The target is a RinA family phage transcriptional regulator from Eubacteriales, or possibly one domain of it.

Target sequence: MQAEEIMEKKIASAMEVCKKYNRIKADGKKAEAVWKYNLDMAADAKYPKETEMYEEYADKALAGFKASIKWLKIVDRAMRMVLPYEAEQVLIQHFVEGKPLKSIRGGRNQYMSRTTATKYKKIGIQKLADNISSVEADLKKLEETLENSL

Starting minibinder: RMSLKELRKKLKKLLKSGDEESFKEARELAKEAVDEGYDDSPILQRHFKKFRNEVAFPKDSDLESEVRDLKRLIKLIEEFDEVEDDLDYFRRR

Structure prediction before any mutation:
């Protein structure tokens, strides 16, 4: 595989990480709710086999919740390491906070043009790809744990 | 007022002892956890109440069942203690 093709795949992977950020957060909230639900069911269960079943489901959901938190911490750290500041802020404000590109604020809390925000988005994703390249397998494993917990 | 860490430690010691008096004392600790409010989590309190209400060694129970039930309570306490920081992180997001 040529170096140019490897870099393009890393950038595409970083874009997908950014796009799924809020879905991972939402799935983590769901896993927490499933954990708590199954613990309530275990408390109400009359028979040991029912209690064990609910506790097994709760264990799986808890693992998913913990996986979502670890995933979010890794990506948050990787985004916060992006330079320049404007690129970091575009990643956070657009993909984490859900702001449209025209609404993003840069240095001194000033709005960027959409063209400038798009430029910094591209830079931010390229830098994020560098920051997460060594942990892509870890992120995928955490995603699988979270998906399987639901 | 006892922390979840201290409660877990005491219950683990009782599990290691594994005699009938230890399982009865474990239920007294669960009663204390409810009465004194060692933790205000509604879910954990429901499990403390359930464990408190179960009689140690009913006629058709055995040691394996008593060990299993106490292990479940200890594991639950550990899980709630461990996730506290994760829950705080999640709320900030």

The site is largely helical, with a hydrophobic stretch (Trp35, Leu39, Phe65, Ile69, Leu72) among charged residues such as Asp40, Glu55 and Lys73. The binder meets it with helices 3 and 4 and its tail. All structures and outcomes here are computed predictions, plausible but untested by experiment. Mutations are always in the binder, and the residues they touch are the target's.

## Mutant 1

Problem: Ile43, in helix 3, rests against Lys36, Leu39 and Asp40. What does isoleucine 43 to valine do?

Solution: It is predicted to be neutral and is not kept. Valine reaches only Lys36 and Leu39, so packing against Asp40 seems dispensable.

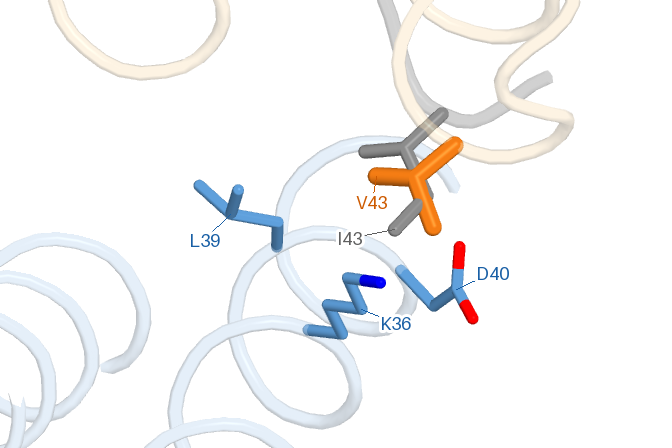
Isoleucine 43 to valine near Lys36, Leu39 and Asp40, with the old side chain gray, the new one orange and target residues blue. Dashes in these pictures mark polar contacts in a single prediction; the text goes by what most predictions agree on, which may be fewer bonds.

## Mutant 2

Problem: Ile43 is nonpolar beside Asp40, and loop residue Glu54 has no lasting target contact. What about isoleucine 43 to threonine with glutamate 54 to histidine?

Solution: This mutant outperforms in silico and becomes the running best. Threonine touches Leu39 and hydrogen-bonds to Asp40, while His54 stays off the target. A hydroxyl plausibly suits the carboxylate, though neither mutation is isolated.

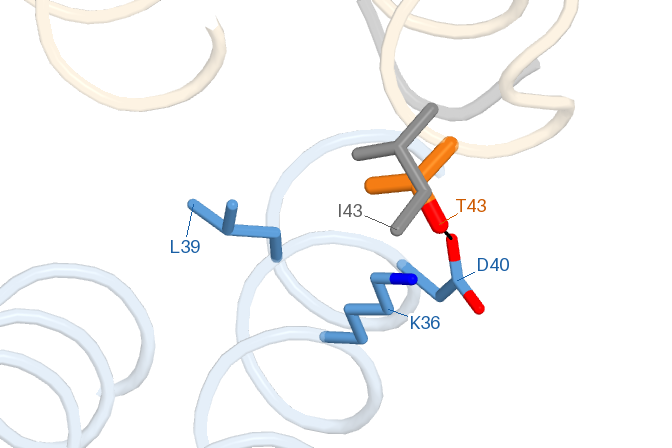
Isoleucine 43 to threonine near Lys36, Leu39 and Asp40.

## Mutant 3

Problem: Leu76, in helix 4, lies against Leu39. How does leucine 76 to valine fare?

Solution: Predicted binding is essentially unchanged, so leucine stays. Valine still meets Leu39, suggesting that a smaller hydrophobic group suffices.

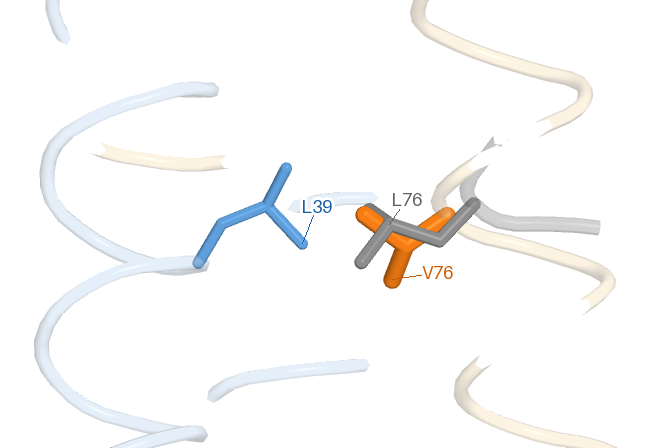
Leucine 76 to valine beside Leu39.

## Mutant 4

Problem: Arg46, in helix 3, forms salt bridges with Asp40 and Asp44. Arg93, in the tail, bonds to Tyr21 and Asp76. What follows from arginine 46 to isoleucine with arginine 93 to leucine?

Solution: The pair is predicted to bind far more weakly and is dropped. Ile46 only grazes the target, and Leu93 just leans on Lys25. Lost polar bonds at either position could be responsible.

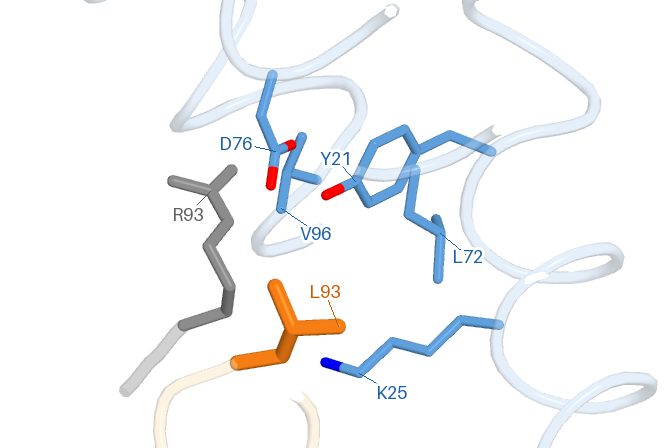
Arginine 93 to leucine near Tyr21, Lys25 and Asp76.

## Mutant 5

Problem: Phe90, late in helix 4, contacts Lys25, Lys29, Phe65, Ile69 and Leu72. What does phenylalanine 90 to methionine do?

Solution: Tighter binding is predicted, making this the running best. Methionine trades Lys25 for Gly28 and keeps the rest. Its flexible chain probably fits this hydrophobic patch better than a rigid ring.

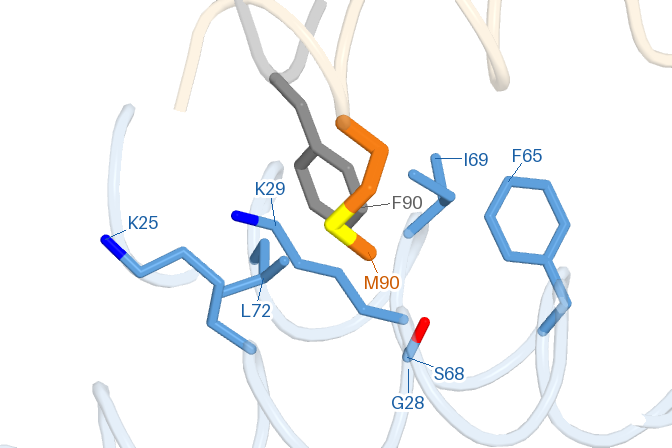
Phenylalanine 90 to methionine among Gly28, Lys29, Phe65, Ile69 and Leu72.

## Mutant 6

Problem: His47, in helix 3, touches Leu39, Ala42 and Ala43 and hydrogen-bonds to Leu39's backbone. Arg72, in helix 4, pairs with Glu52 and Glu55. What about histidine 47 to asparagine with arginine 72 to histidine?

Solution: The mutant underperforms in silico and is set aside. His72 takes over His47's contacts and hydrogen-bonds to Glu55, while Asn47 only bonds to Asp40. Lost salt bridges or reduced packing at 47 might explain the decline.

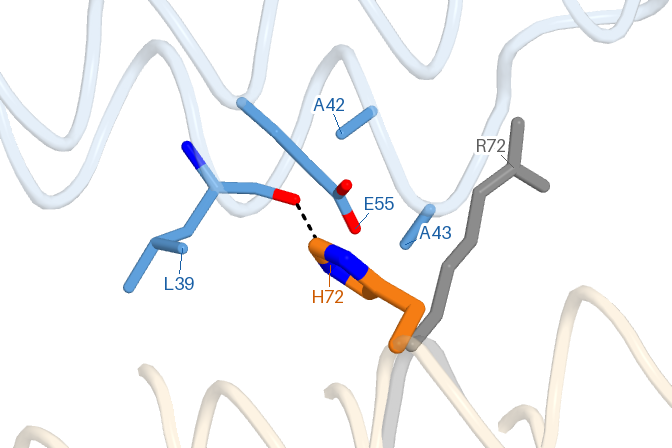
Arginine 72 to histidine near Leu39, Ala42, Ala43 and Glu55, with the old binder overlaid on the new pose.

## Mutant 7

Problem: Leu76 contacts Leu39. What happens with leucine 76 to glutamate?

Solution: It is predicted to be strongly deleterious, so leucine remains. Glutamate finds no steady partner, and the binder's Thr43 and His47 lose hydrogen bonds. A charge is probably a poor neighbour for Leu39.

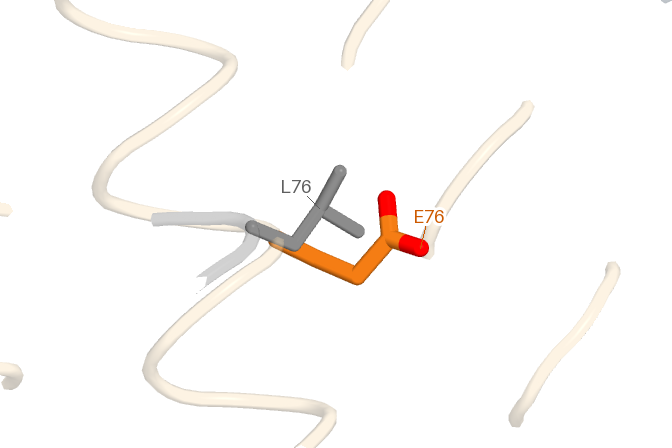
Leucine 76 to glutamate, with the old binder overlaid on the new pose.

## Mutant 8

Problem: Leu87, in helix 4, touches Glu32, Trp35 and Phe65, and Met90 occupies the neighbouring patch. How does leucine 87 to lysine with methionine 90 to phenylalanine fare?

Solution: It is predicted to bind more weakly and is not kept. Lys87 pairs with Glu32 but leaves both aromatics and approaches the positive Lys36. Restoring phenylalanine undoes an earlier gain, so lysine's share is unclear.

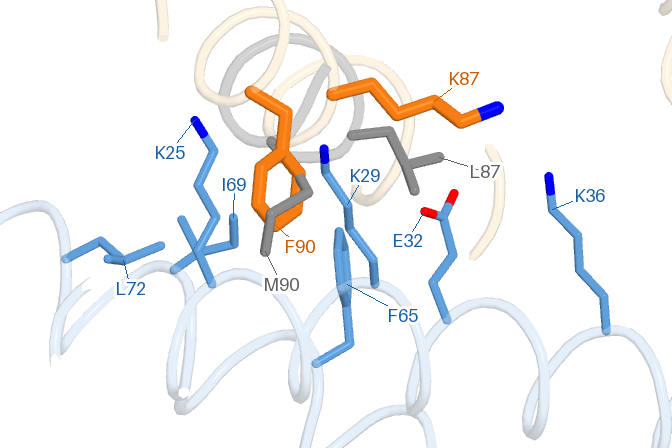
Leucine 87 to lysine and methionine 90 to phenylalanine near Glu32, Lys36, Phe65 and Ile69.

## Mutant 9

Problem: Arg72 pairs with Glu52 and Glu55, and Leu76 touches Leu39. What about arginine 72 to histidine with leucine 76 to valine?

Solution: The combination is predicted to be beneficial and becomes the running best. His72 nestles against Leu39, Ala42 and Ala43, hydrogen-bonding to Glu55 and Leu39's backbone, and Val76 retains Leu39. The binder's His47 and Lys50 now bond to Asp40 in place of Thr43. Valine alone was neutral earlier, so histidine's fit probably helps, perhaps only with these neighbours.

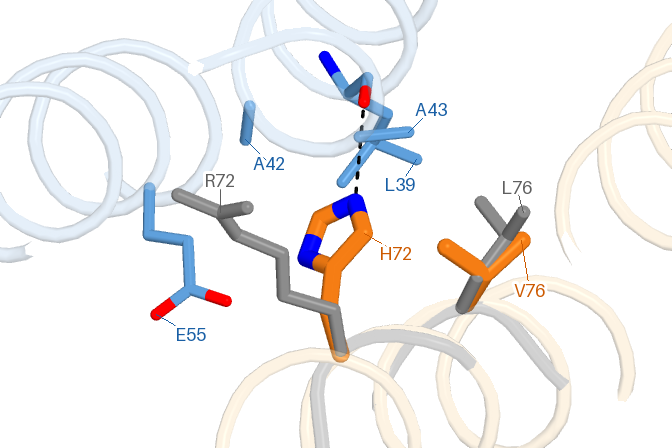
Arginine 72 to histidine and leucine 76 to valine near Leu39, Ala42, Ala43 and Glu55, with the old binder overlaid on the new pose.

## Mutant 10

Problem: In helix 4, Lys75 touches Glu55 and pairs with Asp59, while Asp86 touches Phe65 and Ile69 and pairs with Lys73. What follows from lysine 75 to tyrosine with aspartate 86 to tyrosine?

Solution: The mutant underperforms badly in silico and is dropped. No reliable binding arrangement emerges, so new contacts cannot be read. Replacing both salt-bridging residues with bulky rings is a plausible cause.

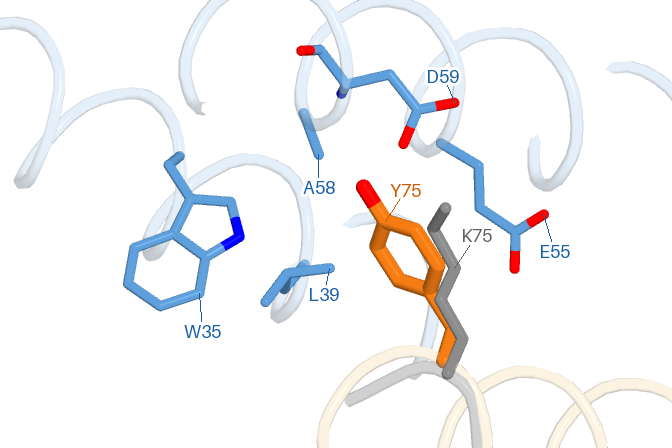
Lysine 75 to tyrosine near Glu55 and Asp59, with the mutant overlaid on the earlier pose.

## Mutant 11

Problem: Met90 contacts Gly28, Lys29, Phe65, Ile69 and Leu72. What does methionine 90 to glutamate do?

Solution: Weaker binding is predicted, and methionine stays. Glutamate keeps only Lys29 and Phe65 and sits near Glu32, probably exchanging hydrophobic packing for repulsion.

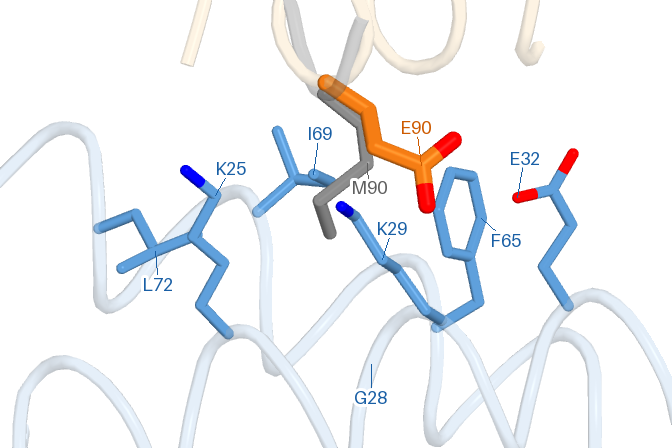
Methionine 90 to glutamate near Lys29, Glu32 and Phe65.

## Mutant 12

Problem: Lys16, in helix 1, has no lasting target contact. His47 touches Leu39 and hydrogen-bonds to Asp40. How does lysine 16 to alanine with histidine 47 to asparagine fare?

Solution: It is predicted to be deleterious and is set aside. Asn47 keeps Asp40 but loses Leu39, and the binder's Lys50 loses its Asp40 salt bridge. These losses may matter, though Ala16, still off the target, could act indirectly.

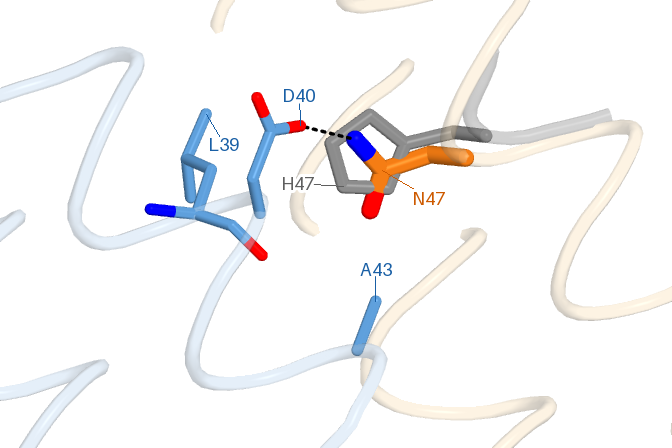
Histidine 47 to asparagine near Leu39, Asp40 and Ala43.

## Mutant 13

Problem: Arg46 pairs with Asp40, and His47 contacts Leu39 and Asp40. What about arginine 46 to tyrosine with histidine 47 to asparagine?

Solution: The pair is predicted to be neutral, leaving the running best unchanged. Tyr46 lies against Asp40 and Asp44 and hydrogen-bonds to the latter, possibly offsetting Asn47's loss of Leu39.

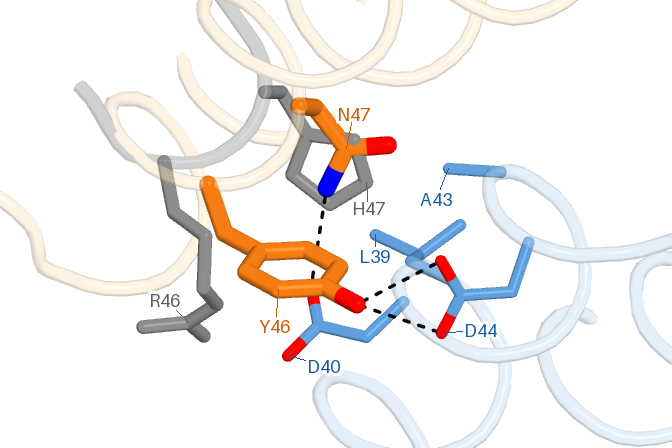
Arginine 46 to tyrosine and histidine 47 to asparagine near Leu39, Asp40 and Asp44.

## Mutant 14

Problem: Phe80, in helix 4, rests on Trp35 and Lys36, and Asp86 pairs with Lys73. What happens with phenylalanine 80 to tyrosine and aspartate 86 to arginine?

Solution: This mutant is predicted to bind far more weakly and is dropped. The binder shifts, Tyr80 keeps only Trp35, and Arg86 merely brushes Phe65 and Ile69. Reversing the charge near Lys73 is a likely cause, but tyrosine may contribute.

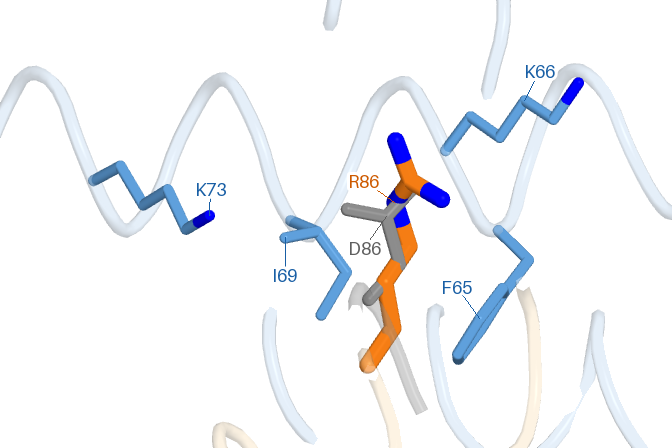
Aspartate 86 to arginine near Phe65, Ile69 and Lys73.

## Mutant 15

Problem: Asp86 contacts Phe65, Ile69 and Lys73. What does aspartate 86 to tyrosine do alone?

Solution: It underperforms in silico, so aspartate stays. Tyrosine lies against Phe65, Lys66 and Ile69, apparently without making up for the Lys73 salt bridge. The steeper decline in mutant 10 suggests that replacing Lys75 added harm.

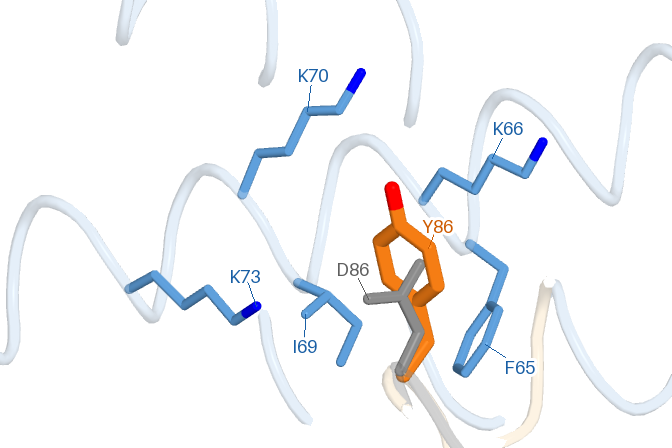
Aspartate 86 to tyrosine near Phe65, Lys66, Ile69 and Lys73.

## The resulting design

Mutant 9 is the best overall, predicted to bind far more tightly than the start. It carries Thr43, His54, His72, Val76 and Met90.

Final sequence: RMSLKELRKKLKKLLKSGDEESFKEARELAKEAVDEGYDDSPTLQRHFKKFRNHVAFPKDSDLESEVRDLKHLIKVIEEFDEVEDDLDYMRRR

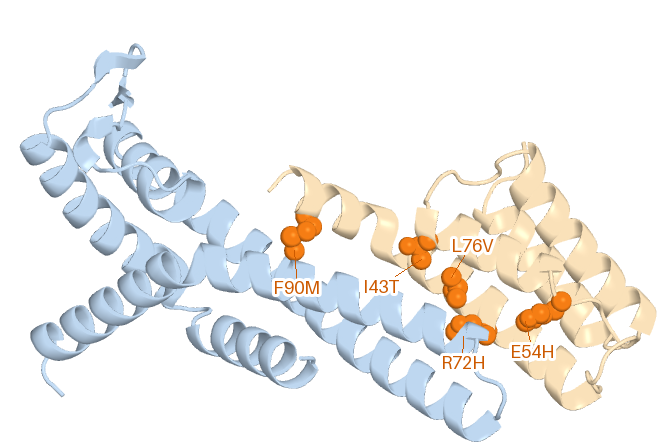
The final complex, with the target pale blue, the binder pale orange and the changed side chains as orange spheres.

## What the target wants

The predictions favor a hydrophobic face on binder helix 4: leucine or valine at 76 against Leu39, and flexible methionine at 90 against Phe65, Ile69 and Leu72. The binder's Phe80, Val83, Leu87 and Tyr89 extend that face, though none was tested alone.

Around it, they favor complementary polar groups: histidines at 47 and 72 near Leu39, lysine at 75 for Asp59, aspartate at 86 for Lys73, and arginine at 93 for Tyr21 and Asp76. Binder positions 46 and 50 supply hydrogen-bond donors for Asp40 and Asp44. Of these polar choices, only Asp86 was tested alone.

The predictions argue against glutamate at 76 or 90, giving up the acid at 86, and making both 46 and 93 hydrophobic.